User: The target is a bacterial ComF family protein. Its site combines a hydrophobic patch, an exposed strand and several arginines.

Target sequence: MATPAGPVAERMFAAIRQEWADLFPDGCRPVIVPVPILPRKYFRRGFNLPALVGGRLARLAGWPFDPLLLLRTRERLPQAALPLSLREGNVRGAFAVSPGRGIPPEILLLDDVYTSGATAAECARTLKRAGAEHIVILTVSRAVP

Starting minibinder, 79 residues: MSKEELEKLLKELEEAFGKVLESPKFKSMSDEDKETIINLYLQMRAALKFFIEEDMSSENSVKTVRNFIKFLKEIAKMQ

Predicted complex (target, then binder):
């Protein structure tokens, strides 16, 4: 039970209906996919914030949620030790689409505000190569403690 | 999928991973390969716990977990 995830999901759902309505036409049902993060951040709580928010958002929107569509296979980047250019290279190849699955054509990819845009972009490229047609990337707000 | 079925699947995943940790094949793997298997395990365990806590499931995510359990069992049998 993650109290901060509920209010963040509600705010994001409201934004989807209002500020971002053009990205989600009537009748669209994208699969919500959280950007997988380093498992060491799965402390005693079990999930990252985008996954917690994504699951709650899926319930609110009536959209499918698939937290295992995109997997992080390797932890190549010590965050403090590598220059940004090397971090971008390490991010490439760190993600895979779950094998043996059909790829949904419409995806809402949720990322953490504290990751670089390179992570979300690499995830989107991975999903595109696997067959996704439309990917919207949204960042989970930090306003909730 | 019911909460009981998810809990059974979580137990299956944990048991399969435990056998991998004891297996000669896993012990002989590079640190990088061990890290990959551990990372995948932790992600799938976290997703099942989330589904149980939130009383929800994803058919596709469950399929991913079942395929990974199969992979773990194959690793445990090697050597």
């Amino acid at each position: 039970m993650a109290t901060p995830a509920g209010p963040v999901a509600e705010r994001m759902f409201a934004a989807i209906r209002q500020e971002w309505a053009d990205l989600f036409p009537d009748g669209c049902r994208p699969v919500i996919v959280p950007v997988p993060i380093l498992p060491r951040k799965y402390f005693r709580r079990g999930f990252n914030l985008p996954a917690l928010v994504g699951g709650r958002l899926a319930r609110l929107a009536g959209w499918p949620f698939d937290p295992l569509l995109l997997l992080r296979t390797r932890e190549r980047l010590p965050q403090a030790a590598l220059p940004l250019s090397l971090r971008e290279g390490n991010v490439r190849g760190a993600f895979a689409v779950s094998p043996g699955r059909g790829i949904p054509p419409e995806i809402l990819l949720l990322d953490d505000v504290y990751t670089s845009g390179a992570t979300a972009a690499e995830c989107a490229r991975t999903l595109k190569r696997a067959g996704a047609e439309h990917i919207v990337i949204l960042t989970v707000s930090r306003a909730v403690p | 999928m019911s909460k009981e079925e998810l809990e059974k699947l979580l137990k299956e995943l944990e048991e399969a991973f435990g056998k991998v940790l004891e297996s000669p094949k896993f012990k002989s793997m590079s640190d990088e390969d061990k890290e990959t298997i551990i990372n995948l395990y932790l992600q799938m365990r976290a997703a099942l716990k989330f589904f149980i806590e939130e009383d929800m499931s994803s058919e596709n995510s469950v399929k991913t977990v079942r395929n990974f359990i199969k992979f773990l069992k194959e690793i445990a049998k090697m050597q």

How are variants judged?

Expert: Each is compared with the parent sequence, the best design so far. All structures and outcomes here come from computation, not measurement.

User: Binder M44 and S61 touch target L68, S61 also hydrogen-bonds to target D66, and S2 has no steady contact. Predict the effect of S2→T + M44→A + S61→A on complex formation.

Expert: It is predicted to be essentially unaffected, so the parent sequence stays. A61 keeps the L68 contact without the hydrogen bond, while A44 only grazes L68. Binder Q43 gains contact with target L71, perhaps offsetting the losses.

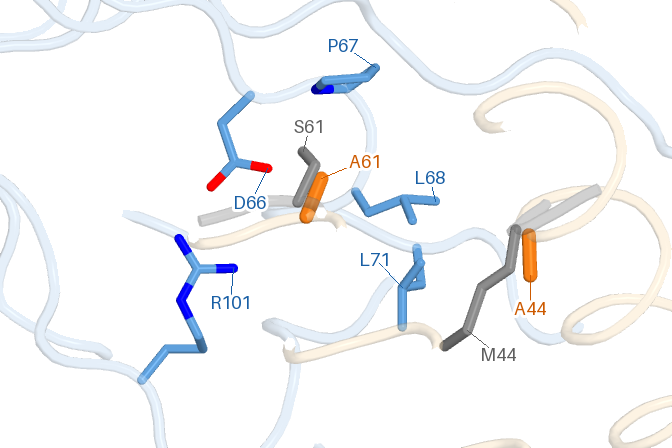
S61→A and M44→A beside target D66 and L68, with old side chains gray, new ones orange and target residues blue. Only one of the repeated predictions is pictured each time, with dashes for its possible hydrogen bonds; the text counts only contacts that most of the models share.

User: Does D55→W + S58→N + S61→H make a better or worse binder? D55 grazes target R59, S58 hydrogen-bonds to the target F65 backbone, and S61 bonds to target D66.

Expert: A worse binder, by prediction. H61 still bonds to D66, but W55 and N58 make no steady contact and the pose shifts. Losing the serine's backbone bond may loosen the binder's loop.

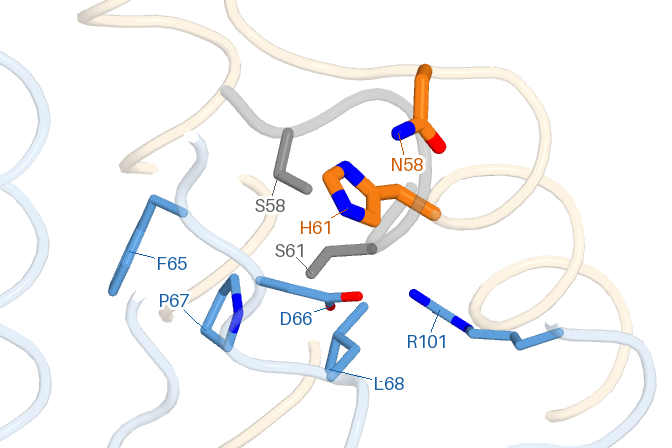
S61→H and S58→N near target F65 and D66.

User: Does binding survive S61→A + E74→K intact? S61 meets target D66 and L68, while binder E74 has no steady partner.

Expert: Yes, and it is predicted to improve, making this the parent sequence. A61 rests against L68, and K74 makes no lasting contact. Alanine may suit that hydrophobic surface, but it brings no gain in the earlier combination, and neither replacement is tested alone.

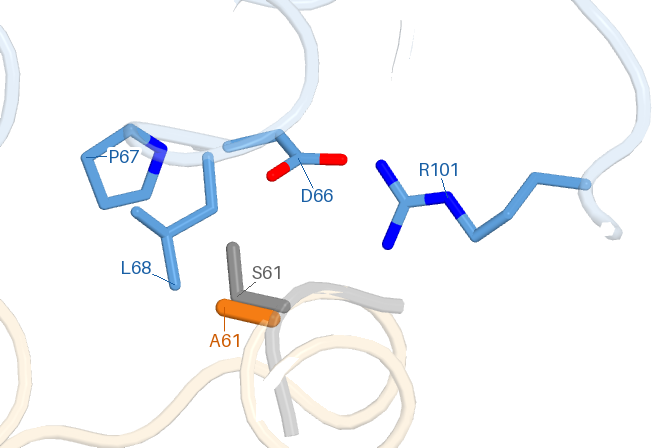
S61→A beside target D66, P67 and L68.

User: Report the expected outcome of E35→R + A47→V. E35 lies near the like-charged target E75, and A47 touches target L68.

Expert: Likely comparable to the parent sequence, which stays. R35 has no steady contact, while V47 reaches target P67 as well as L68. Binder T36 and M56 lose contacts, which may cancel any benefit.

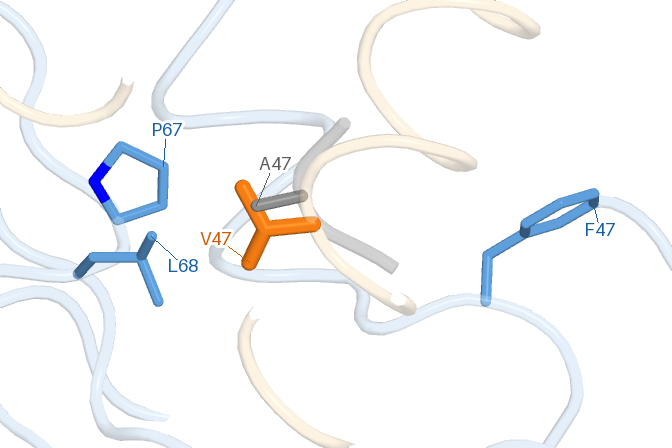
A47→V near target P67 and L68.

User: Binder F50 nestles among target F47, A51, L52, G55 and F65, and the D55 backbone now bonds to target R59. Predict how F50→S + D55→S affects complex formation.

Expert: It is predicted to be disfavoured. S50 only brushes L52, and S55 loses the bond. A small polar side chain probably leaves the hydrophobic patch uncovered, though either replacement could contribute.

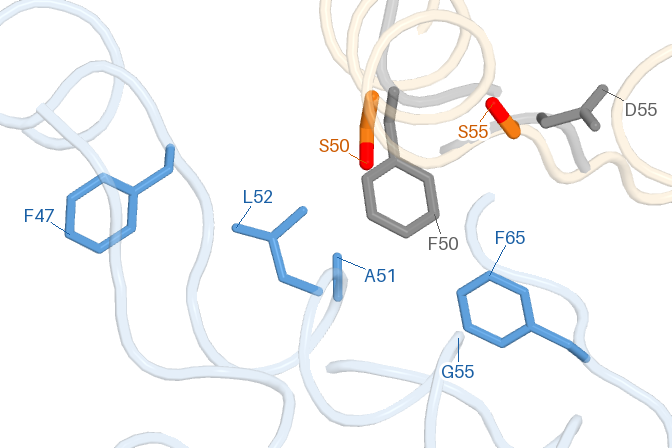
F50→S and D55→S with target F47, L52 and F65.

User: N60 lies against target R101 and bonds to it through its own backbone. Is the binder better or worse with N60→D?

Expert: Neither; predicted binding stays comparable, and N60 is retained. D60 still touches R101 but loses the bond and sits near target D66. Repulsion from that aspartate may offset any attraction to the arginine.

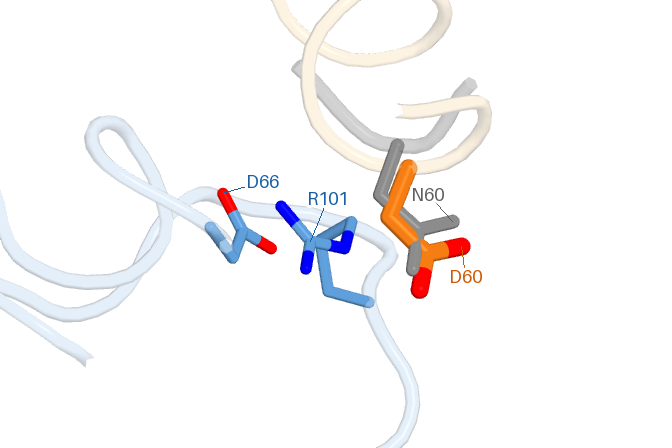
N60→D near target D66 and R101.

User: Does binding withstand F50→W + S58→M + T64→F? F50 covers the hydrophobic patch, S58 bonds to the target F65 backbone, and T64 touches target L68 and bonds to target R101.

Expert: No, it is predicted to weaken greatly. No reliable pose emerges, so contacts cannot explain the result. Three larger side chains may crowd the interface while removing two hydrogen-bonding hydroxyls.

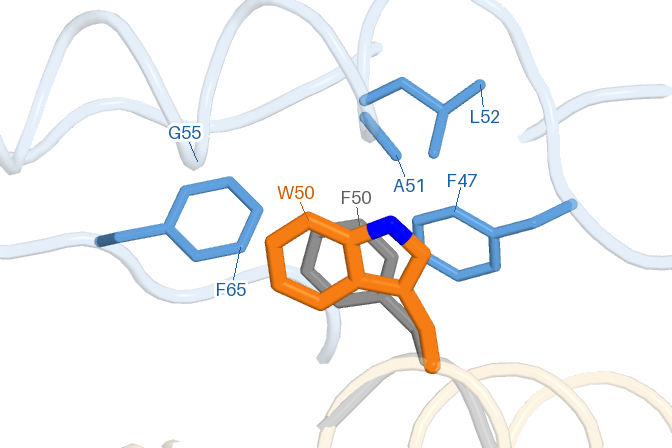
F50→W, overlaid on the parent's pose, among target F47, L52 and F65.

User: What is the expected outcome of F51→H + D55→I? F51 contacts target F65 and P67, and D55 has its backbone bond to target R59.

Expert: Likely much impaired relative to the parent sequence, and the binder cannot be placed with confidence. Histidine may be too polar for that surface, or branched isoleucine may strain the loop.

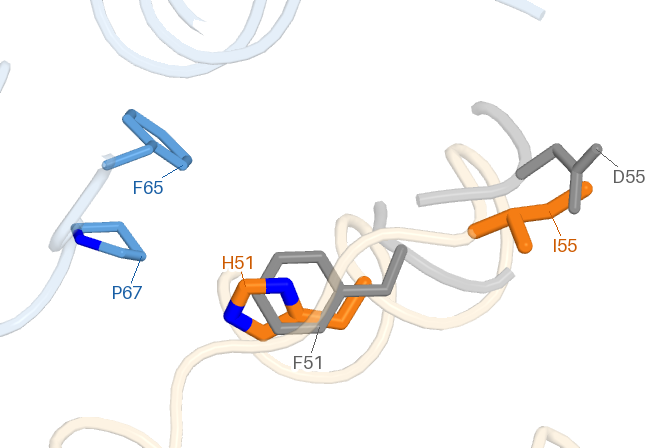
F51→H and D55→I with target F65 and P67.

User: Predict complex formation after N39→D + L40→Q + A47→V. N39 touches target P39 and bonds to the target T73 backbone; L40 and A47 touch target L71 and L68, respectively.

Expert: It is predicted to be favoured, and this becomes the parent sequence. D39 touches target R72 and forms a salt bridge with target R74. Q40 keeps the L71 contact while bonding to the R72 backbone, and V47 spans target P67 and L68. The new polar pairings plausibly secure the binder's helix along the strand, though the gain belongs to the trio.

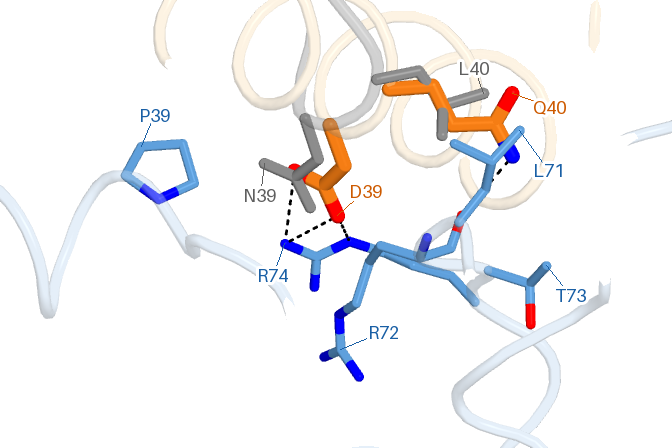
N39→D and L40→Q beside target L71, R72 and R74.

User: M56 now touches target G55, and A61 meets target P67 and L68. Does M56→E + A61→F give a better or worse binder?

Expert: A far worse one is predicted, with no dependable pose. Phenylalanine may not fit where alanine sits, and glutamate may bring an unwelcome charge to the hydrophobic patch.

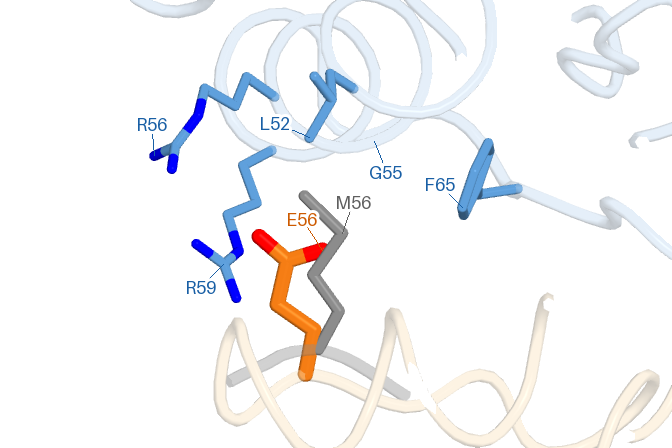
M56→E, overlaid on the parent's pose, near target L52, G55 and R59.

User: Does binding survive Q40→Y + F50→V + A61→F? On the target, Q40 engages L71 and R72, F50 meets A51, L52 and F65, and A61 meets P67 and L68.

Expert: No, predicted binding falls sharply, and no trustworthy arrangement emerges. Both variants containing F61 fare badly, which suggests crowding, but losing glutamine's amide or shortening residue 50 could also matter.

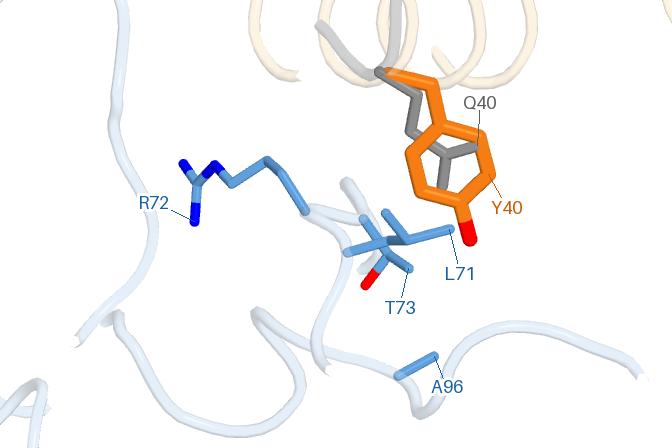
Q40→Y, overlaid on the parent's pose, beside target L71 and R72.

User: Report the expected outcome of Q43→I. Q43 touches target L68 and L71 and hydrogen-bonds to the backbone of target L70 and R72.

Expert: Likely severely impaired. I43 meets target P39 instead, the pose shifts, and binder Q40 loses its L71 contact. Glutamine's amide can both donate and accept hydrogen bonds, so it probably anchors the helix to the strand in a way isoleucine cannot.

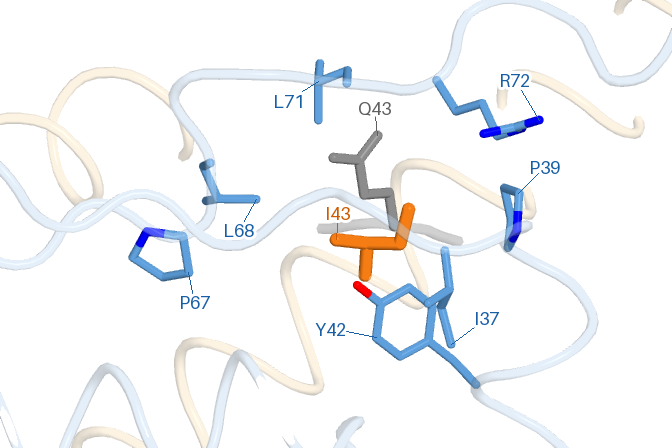
Q43→I among target P39, L68, L71 and R72.

User: Q40 rests against target L71 and bonds to the target R72 backbone. Predict what Q40→A does to complex formation.

Expert: It is predicted to be disfavoured. A40 scarcely reaches L71 and cannot make the bond, while binder T36 loses its bond to the target R74 backbone. Glutamine's reach and amide seem to support neighbouring contacts too.

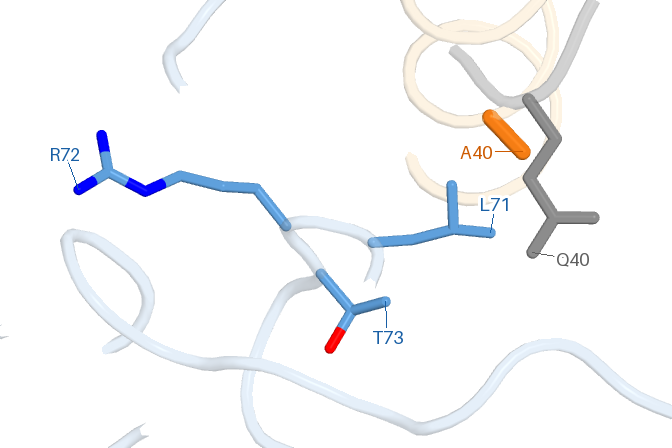
Q40→A beside target L71, R72 and T73.

User: E35 now lies against target R74. Is the binder better or worse with E35→W?

Expert: Worse, according to the prediction. W35 still touches R74, but binder D39 loses contact with target R72. The bulky, neutral ring may disturb its neighbours, and charge alone is a doubtful explanation, since the earlier variant containing R35 holds level.

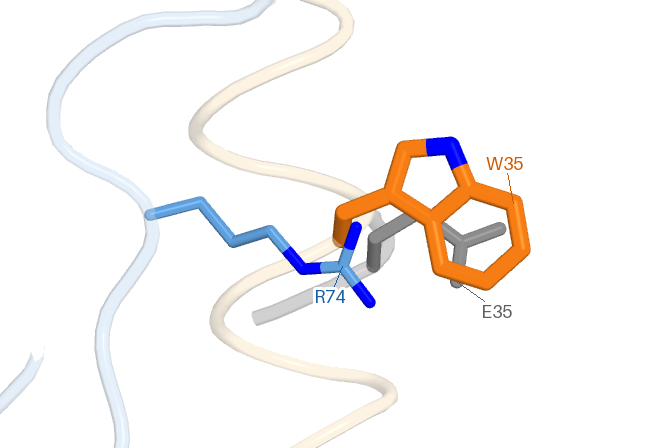
E35→W beside target R74.

User: Does binding stay intact with V47→M + S58→K? V47 touches target P67 and L68, and S58 bonds to the target F65 backbone.

Expert: No, it is expected to weaken greatly, and the pose is uncertain. Both longer side chains may overfill tight spaces. Every variant replacing S58 fares worse, though always with other replacements present.

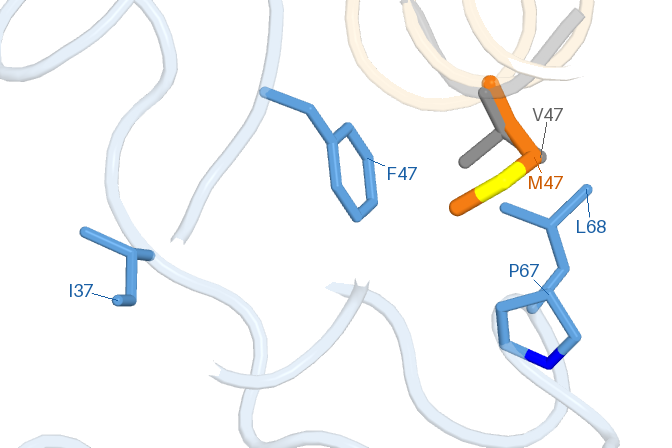
V47→M near target F47, P67 and L68.

User: Give the expected outcome of Q43→M, which replaces the glutamine bonded to the backbone of target L70 and R72.

Expert: Likely far weaker than the parent sequence. M43 touches target P36 and L68 but makes neither bond, and binder D39 loses its salt bridge. Methionine is about as long as glutamine, which points to the amide as the important feature.

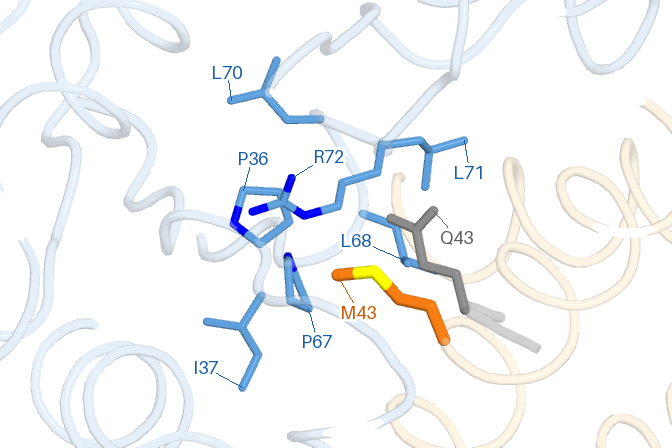
Q43→M among target P36, L68, L70 and R72.

User: F50 contacts target A51, L52 and F65. Predict the effect of F50→M on complex formation.

Expert: It is predicted to be favoured, and M50 joins the parent sequence. It keeps those contacts and adds target F47, while binder M56 gains target L52. A long, flexible hydrophobic chain may follow this patch better than a rigid ring or a short side chain.

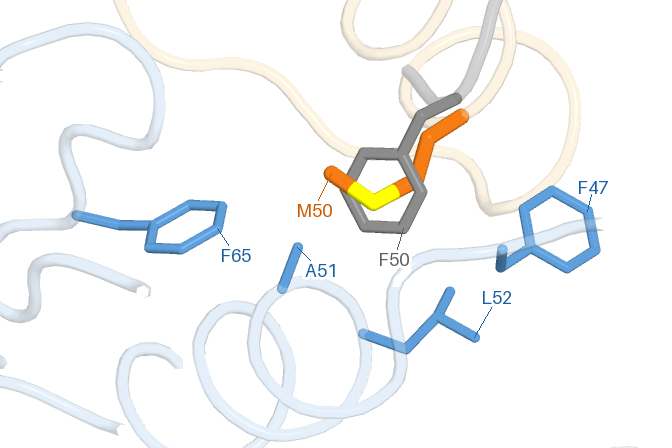
F50→M among target F47, A51, L52 and F65.

User: K63 has no steady target contact in this parent sequence. Does K63→E make the binder better or worse?

Expert: Neither; modelled binding is comparable, so K63 stays. E63 also finds no lasting partner, which probably explains why reversing the charge matters little.

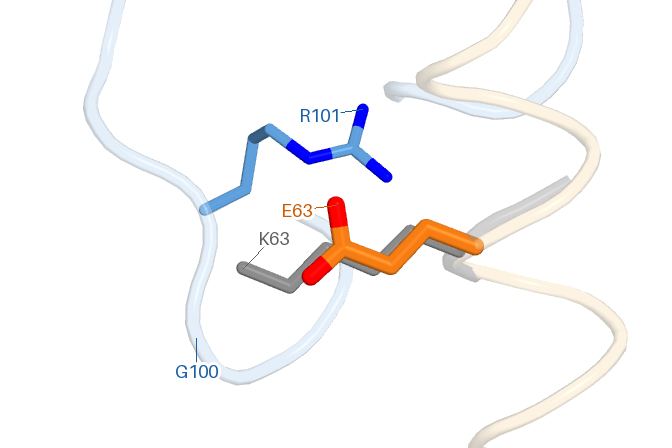
K63→E near target G100 and R101.

User: Does binding survive Q43→G + M56→Q? Q43 bonds to the target strand and touches target L68 and L71, while M56 meets target L52 and G55.

Expert: No, a large loss is predicted. G43 only skims L68, and Q56 hardly reaches target G55, R59 and F65. Losing the strand bonds fits the other results at position 43, although glycine may also destabilize the helix and Q56 may contribute.

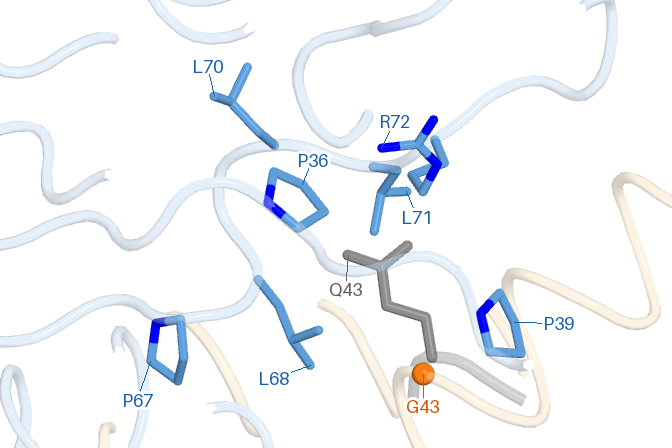
Q43→G near target L68, L70, L71 and R72.

User: Which design is best overall, and what does this target want from a binder?

Expert: The best carries N39→D + L40→Q + A47→V + F50→M + S61→A + E74→K. It is predicted to bind far better than the start, with a confidently modelled interface.

Final sequence: MSKEELEKLLKELEEAFGKVLESPKFKSMSDEDKETIIDQYLQMRAVLKMFIEEDMSSENAVKTVRNFIKFLKKIAKMQ

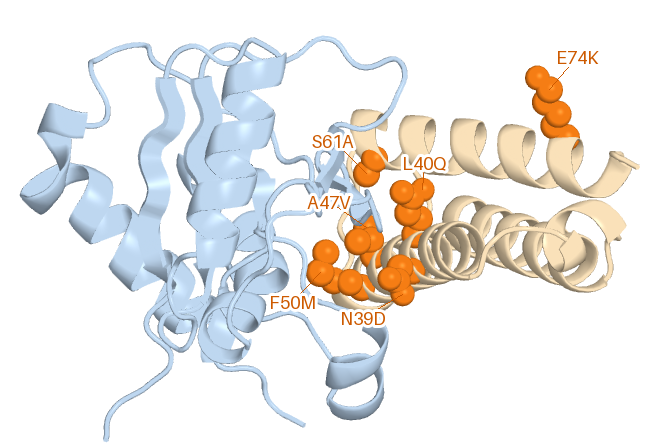
The final complex, with the target pale blue, the binder pale orange and side chains that differ from the start as orange spheres.

Along the target strand, the predictions favour glutamines at binder positions 40 and especially 43, which bond to the backbone while covering target L71. Nearby, the favoured design pairs acidic side chains with arginines: binder E35 and D39 with target R74, and binder E32 with target R76.

On the hydrophobic surface, they favour flexible methionine at binder position 50. Compact V47 and A61 against target P67 and L68, nonpolar F51 and M56, and the backbone-bonding S58 complete the interface, although the evidence for these comes from combined replacements.

The predictions argue against removing the amide at 43, trimming 40 to alanine or placing tryptophan at 35. More tentatively, they disfavour bulky side chains at 47, 58 and 61, and polar ones at 50, 51 and 56.